# Reshaping a nanobody against a phage tail assembly protein

The surface covered by this nanobody was mostly helical, with a short loop between helices and a mixture of hydrophobic and polar side chains. It belonged to a phage tail assembly protein from Acetobacter orientalis.

Target sequence: MNSEATVADDLPPTLTIELDPPIEVKGGATYSELNLSEPLSGQVLNAEKHLKGNFGAAELRLYALTLVSQNSGVPMNVLRDYCPIGTLNRAANYLQRFIEAGQGTGAS

Starting nanobody: QVQLQESGGGLVQAGGSLRLSCAASGQTKRILAMGWFRQAPGKEREFVALILLSGGTTYYADSVQGRFTISRDNAETTVYLQMNSLKPEDTAVYYCAAIETDPDNFLGPRTYWGQGTQVTVSS

Structure prediction before any mutation:
């Protein structure tokens, strides 16, 4: 059986990433998951504001934090201060795949 | 794992124009942005222009704003720098750069540099 589905290769329309242990903000909310979906254009444009001029690790982290925060609804400071870096990386990578899906080869 | 090939440099009179090209090859699907930097002899490399491949947003250094235009070929991972109204102070080696994210570590990016192409603007 030939798998012809280049479904943007396991790019599900939504992704829920479990936060284990949950993030518990003192005096505030508890976050047990990141609920992600295809980014809105405004979310992408807001995140891209961090990428002016120089690209370094700090700028890319701010880009990723902004994109994930706006898409998931989890506040920026919560992600910055409490989200494990590997989890942020997984979330950002999932969202970025939608952005890259329009950049495939073969267009002329 | 990404190779960058610049072209289009040369000698031009002040007030003239040049168009630089940079073609990326290899593992290009993770390139987030491409851009141009330049370095005159004895000076630090400086930012010139950047294009984000996701949305096509562009940024320019103040010294080139309004004179230079960065663009891309949607079908290939190639960027262009159209340089108009060139001045002697634009003389430099121009380097293409690409920022790639690692699919296993998005936050650990790599910057790739081309070999550079000389632009010389004579009065």

All structures and binding effects described here were computed, and none was measured. Residues are numbered sequentially along each chain, without an antibody numbering scheme. Each variant was built on the best design so far, the incumbent, and compared with it. The first incumbent was the starting nanobody, which the model could not place on the target with confidence.

## 1. L52->Y

The replacement L52->Y in CDR2 was predicted to diminish binding. Tyrosine brought a larger, aromatic side chain, but neither version had a dependable pose, so no contacts could explain the result.

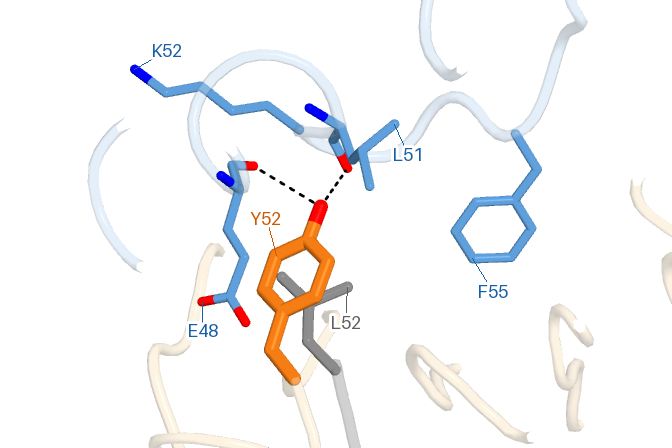
L52->Y near target E48, L51, K52 and F55, with the old side chain gray, the new one orange and target residues blue. In every panel, a dashed line is a polar contact in that particular model; the text goes by what most predictions agree on, which may be fewer bonds.

## 2. F106->Y

In CDR3, F106->Y ranked lower than the starting design. The replacement added only a hydroxyl to the ring. With the nanobody's placement still uncertain, the surroundings of that hydroxyl were unknown.

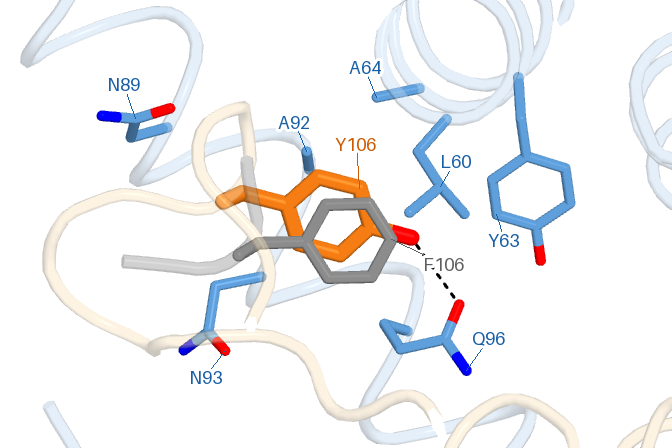
F106->Y with target L60, Y63, N89 and Q96.

## 3. L52->D and G55->A

Combining L52->D and G55->A in CDR2 made the nanobody less likely to bind, by the model. One replacement introduced a negative charge and the other restricted a flexible backbone. No reliable arrangement emerged to show which mattered.

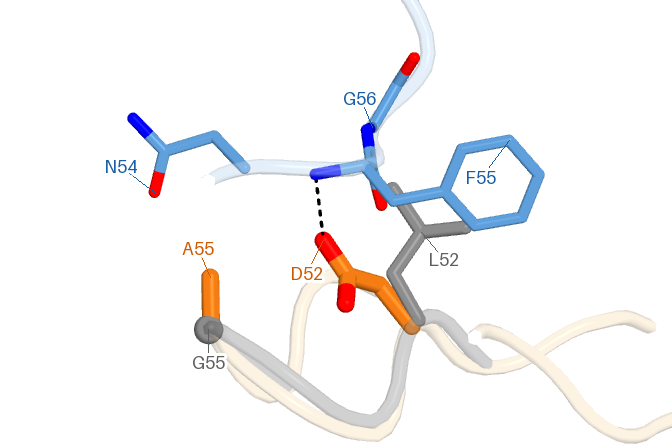
L52->D and G55->A near target N54, F55 and G56, with the old binder laid onto the new pose.

## 4. A33->V, L52->Q and F106->S

A variant with A33->V in CDR1, L52->Q in CDR2 and F106->S in CDR3 ranked lower. It enlarged a small side chain and made two hydrophobic ones polar, but yielded no trustworthy contacts to interpret. The starting design remained the incumbent.

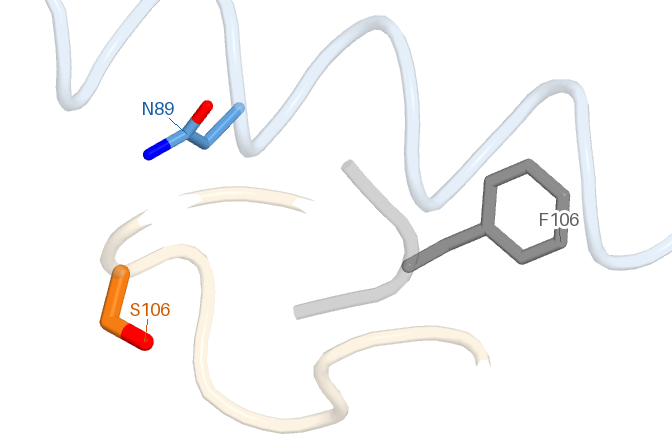
F106->S near target N89, with the old binder laid onto the new pose.

## 5. L52->V

L52->V in CDR2 was predicted to boost binding greatly. For the first time the nanobody settled into a well-defined pose, with its V52 against target E48.

Valine is shorter than leucine and branches closer to the backbone. Since tyrosine had fared poorly here, as had variants containing aspartate or glutamine, a compact nonpolar side chain may have let CDR2 sit against the target helix. This variant became the incumbent.

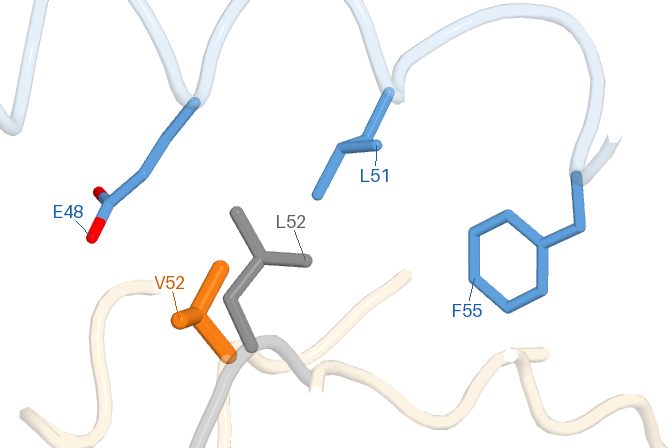
L52->V with target E48, L51 and F55.

## 6. V52->A and S54->N

The CDR2 pair V52->A and S54->N ranked far lower. In the incumbent, V52 had touched target E48, and S54 had rested against target I99 and Q103; the variant could no longer be placed reliably. Alanine may have been too small to stand in for valine, although the asparagine could also have been responsible.

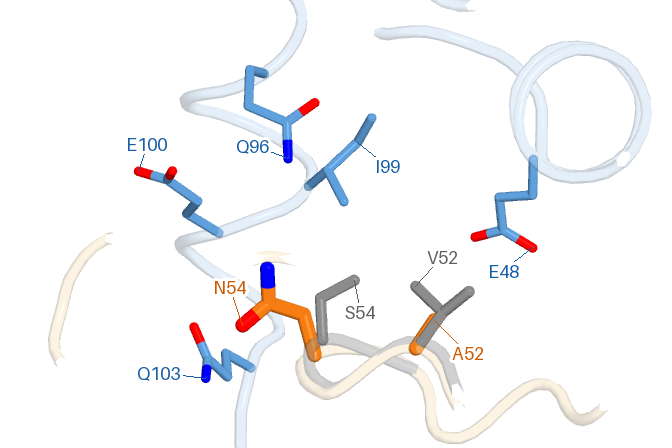
V52->A and S54->N near target E48, I99 and Q103, with the variant laid onto the earlier pose.

## 7. P103->T and F106->Q

With P103->T and F106->Q in CDR3, the model judged binding far less likely. Binder P103 had made a backbone hydrogen bond to target N93. Binder F106 had nestled among target L60, Y63, A64, A92, N93 and Q96, its backbone bonding to N89. The variant lost its defined pose, plausibly through giving up proline's rigidity, the aromatic ring's packing, or both.

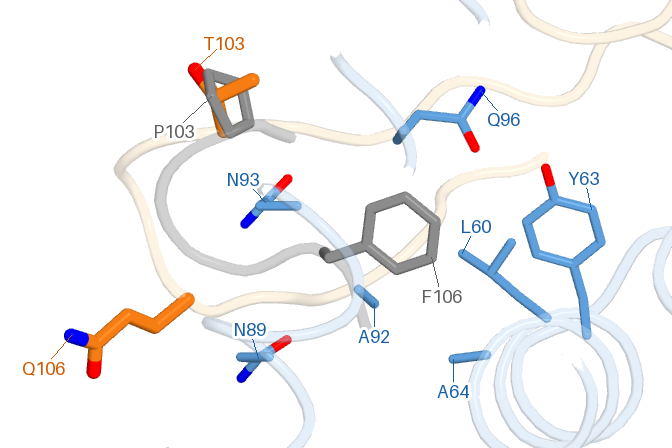
P103->T and F106->Q near target L60, Y63, N89 and N93, with the variant laid onto the earlier pose.

## 8. A97->L

At the base of CDR3, A97->L was predicted to diminish binding. Alanine had touched target F55, whereas leucine found no lasting contact and the pose shifted. Binder L32 reached target F55 but left Y63, while framework F37 and F47 lost target F55 and K52, respectively. The larger side chain probably did not fit the existing arrangement.

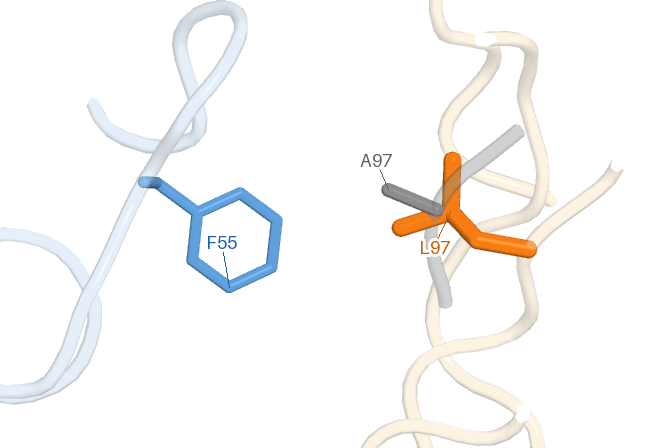
A97->L with target F55.

## 9. L32->F

The CDR1 replacement L32->F ranked higher. Leucine had contacted target L51 and Y63, and phenylalanine kept both while reaching L60, suggesting that the broad ring covered this hydrophobic patch more fully.

Elsewhere, binder I99 gained target G56 and L60, and binder D104 formed a backbone hydrogen bond to target N89, although contacts made by binder T57, Y59 and T101 fell away. F32 joined V52 in the incumbent.

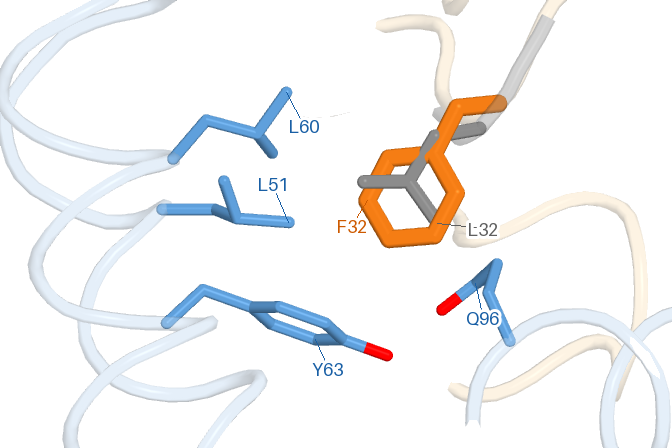
L32->F with target L51, L60, Y63 and Q96.

## 10. S54->A

By the model, S54->A in CDR2 left the nanobody less likely to bind. Serine had only grazed target I99 and Q103, while alanine sat against Q103. Removing the hydroxyl cost no evident hydrogen bond, so the contacts did not explain the decline.

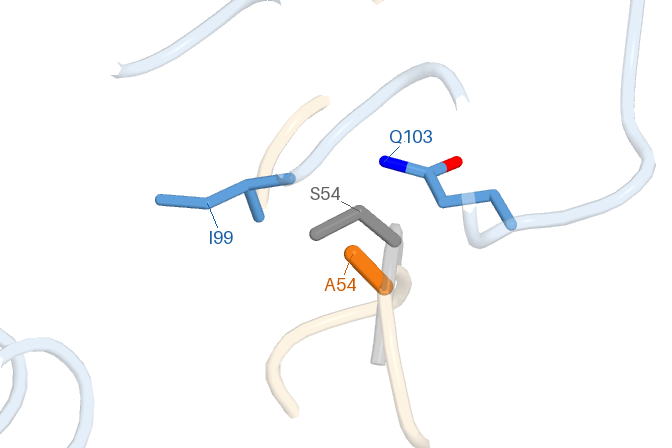
S54->A with target I99 and Q103.

## 11. L50->F and T57->N

Together, L50->F and T57->N in CDR2 were predicted to boost binding. Phenylalanine met the same target residues as leucine, L51, K52 and F55, with a larger surface. Threonine had merely brushed target L45 and E48, whereas asparagine lay against L45 and hydrogen-bonded to E48, an amide being a natural donor to a carboxylate.

Binder Y59 regained target K49, though binder N105 lost a hydrogen bond to target N89. Either replacement could have driven the gain, and both were carried forward.

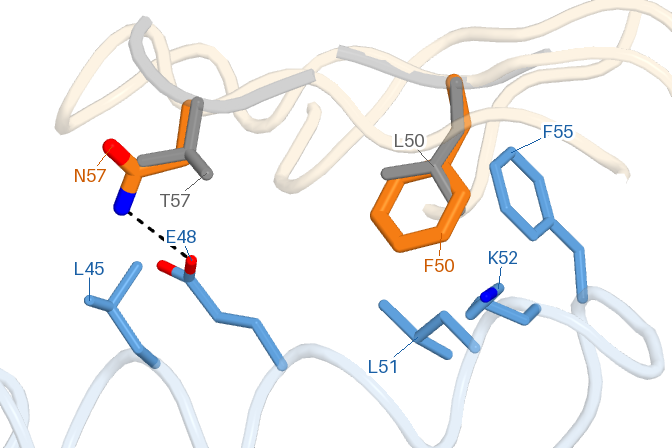
L50->F and T57->N with target L45, E48, L51, K52 and F55.

## 12. A33->L and S54->A

Pairing A33->L in CDR1 with S54->A in CDR2 gave a variant that ranked lower. Leucine added target L51 to alanine's contact with F55. Binder residue 54 moved from target E100 to I99 and Q103, making a backbone hydrogen bond to the latter. Meanwhile, binder I99 and P109 lost target G56 and A57, so local gains may have come at the expense of CDR3.

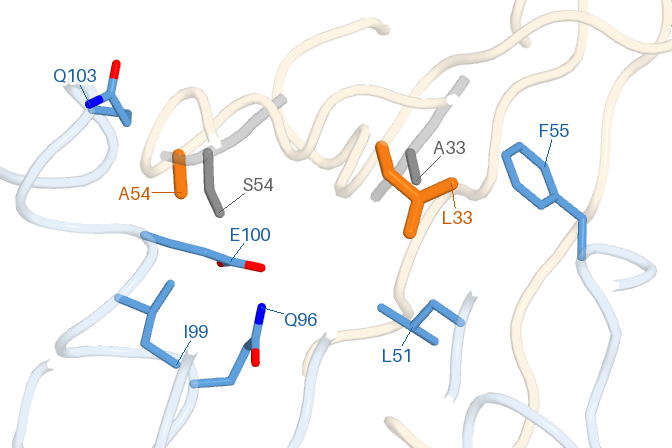
A33->L and S54->A with target L51, F55, I99, E100 and Q103.

## 13. G35->F and S54->T

G35->F in CDR1 and S54->T in CDR2 were jointly predicted to diminish binding. Glycine had scarcely reached target F55, while phenylalanine pressed against both L51 and F55. Threonine kept serine's contact with target E100 and added Q103. However, binder A33 and F50 both lost target F55, suggesting that the new ring displaced existing partners.

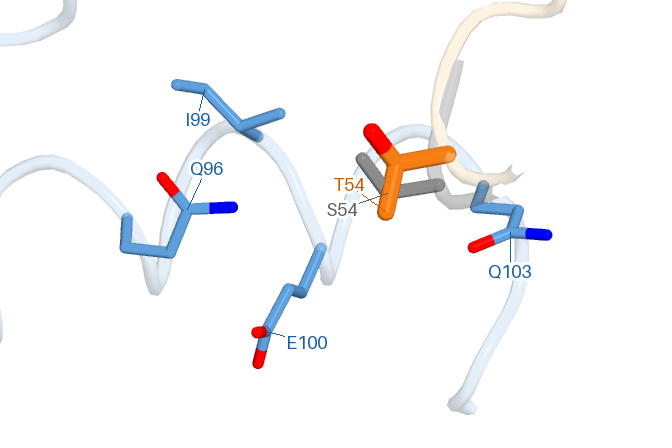
S54->T with target Q96, I99, E100 and Q103.

## 14. P103->S

In CDR3, P103->S ranked about level with the incumbent, which was retained. Proline's backbone hydrogen bond to target N93 gave way to a glancing contact. Neither that bond nor the proline ring therefore seemed essential, which pointed toward F106->Q as the likelier cause of the drop in variant 7, without proving it.

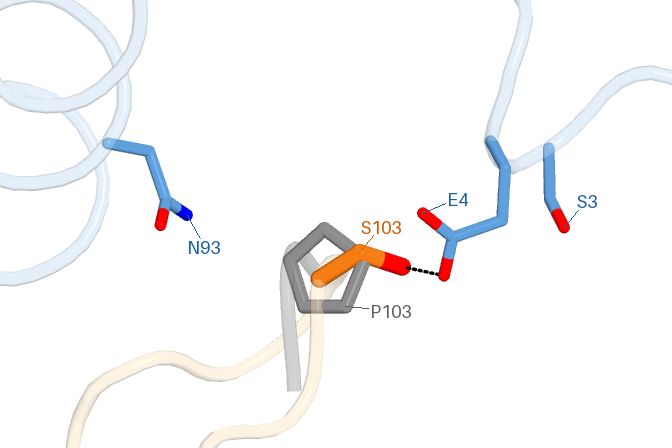
P103->S with target S3, E4 and N93.

## 15. F32->L and A33->L

The neighboring CDR1 replacements F32->L and A33->L made binding far less likely, by the model. Phenylalanine had covered target L51, L60 and Y63, but leucine there only skimmed L60 and Q96. Binder L33 reached target L51 as well as F55, yet binder F37, F47 and N57 lost their packing against target N54, K52 and L45. The disturbance thus extended well beyond CDR1.

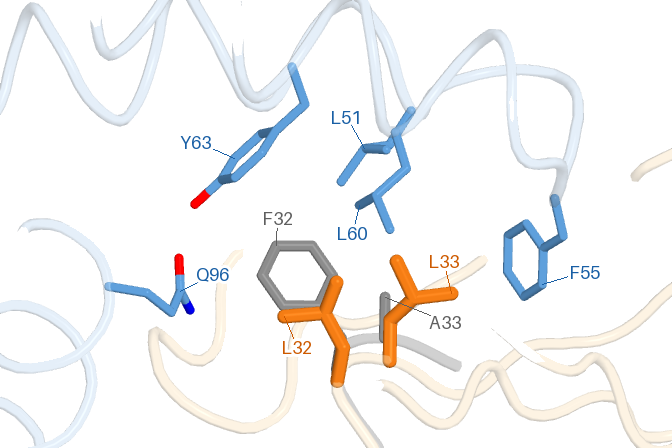
F32->L and A33->L with target L51, F55, L60, Y63 and Q96.

## 16. D104->T and L107->Y

A CDR3 variant carrying D104->T and L107->Y ranked lower. Threonine preserved aspartate's backbone hydrogen bond to target N89. Leucine had lain against target I85, L88 and N89, with its own backbone bond to N89; tyrosine kept I85 and L88 but exchanged N89 for R61. That exchange may have been unfavorable, though the loss of aspartate's charge could also have contributed.

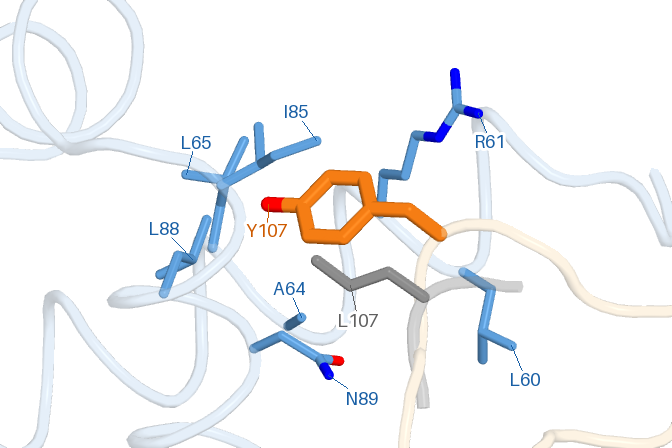
L107->Y with target R61, I85, L88 and N89.

## 17. A33->L

On its own, A33->L in CDR1 was predicted to diminish binding. As in variant 12, leucine added target L51 to the existing F55 contact, while binder I99 and P109 lost target G56 and A57. Bulk here apparently eased CDR3 away from the target. The decline was smaller than in variant 15, implying that removing binder F32 had carried an additional cost.

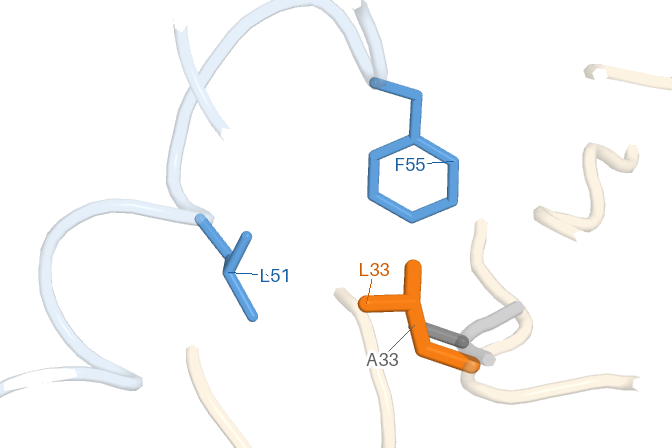
A33->L with target L51 and F55.

## 18. A33->F

At the same CDR1 position, A33->F ranked lower. The ring extended beyond alanine's partner, target F55, to L51 and Y63, but binder F32 lost target L51, L60 and Y63. The adjacent rings seemingly competed for one patch, consistent with there being little spare room at position 33.

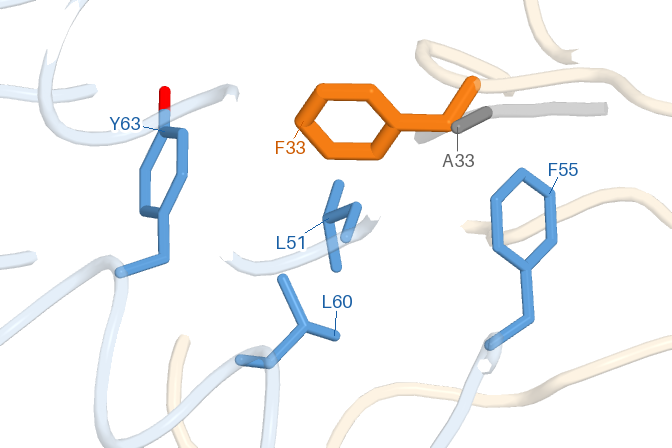
A33->F with target L51, F55, L60 and Y63.

## 19. R30->S, S54->A and G55->T

With R30->S in CDR1 and both S54->A and G55->T in CDR2, the nanobody was more likely to bind, by the model. Binder residue 30 had no persistent target contact before or after, and residue 54 stayed against target E100. Glycine had hardly touched target Q103, whereas threonine hydrogen-bonded to target E48. Binder I99 also gained target L51.

The new hydrogen bond was a plausible source of the gain, especially as S54->A alone had ranked lower in an earlier background, but no variant isolated it. All three replacements were kept.

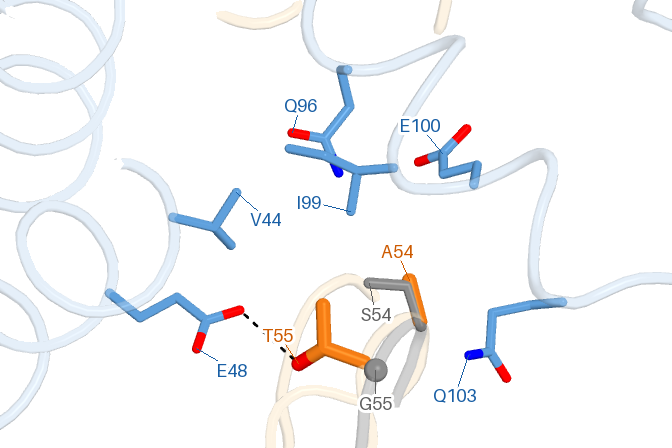
S54->A and G55->T with target E48, E100 and Q103.

## The final design

Variant 19 was the best design overall, ranking far higher than the start and having a confidently predicted interface. It carried R30->S, L32->F, L50->F, L52->V, S54->A, G55->T and T57->N.

Final sequence: QVQLQESGGGLVQAGGSLRLSCAASGQTKSIFAMGWFRQAPGKEREFVAFIVLATGNTYYADSVQGRFTISRDNAETTVYLQMNSLKPEDTAVYYCAAIETDPDNFLGPRTYWGQGTQVTVSS

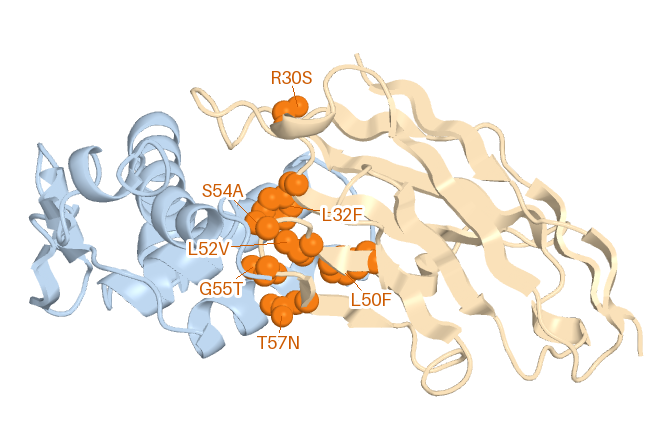
The final complex, with the target pale blue, the binder pale orange and side chains that differ from the start as orange spheres.

## What this target wants from a binder

The predictions favored hydrophobic cover over target L51, F55, L60 and Y63. Phenylalanines at binder positions 32, 50 and 106 supplied much of it, and the evidence was most direct at 32. Target F55 was surrounded by binder A33, F37, F50, A97, I99 and T111.

Beside this core, the favored designs offered neutral hydrogen-bond donors to target E48, finally binder T55, N57 and Y59, with a compact valine at 52, the replacement behind the largest predicted gain. In CDR3, binder D104, F106 and L107 held target N89 through backbone hydrogen bonds, while the leucine also covered target I85 and L88. Binder position 103 tolerated serine.

The predictions disfavored extra bulk at binder positions 33 and 97, and possibly 35, where enlargement created new contacts while stripping away established ones. Variants that gave up V52, F32, F106 or L107 also ranked lower, though mostly alongside other replacements. Overall, the model preferred aromatic rings on the hydrophobic patch, small side chains in the tight spaces around target F55, and polar partners for target E48 and N89.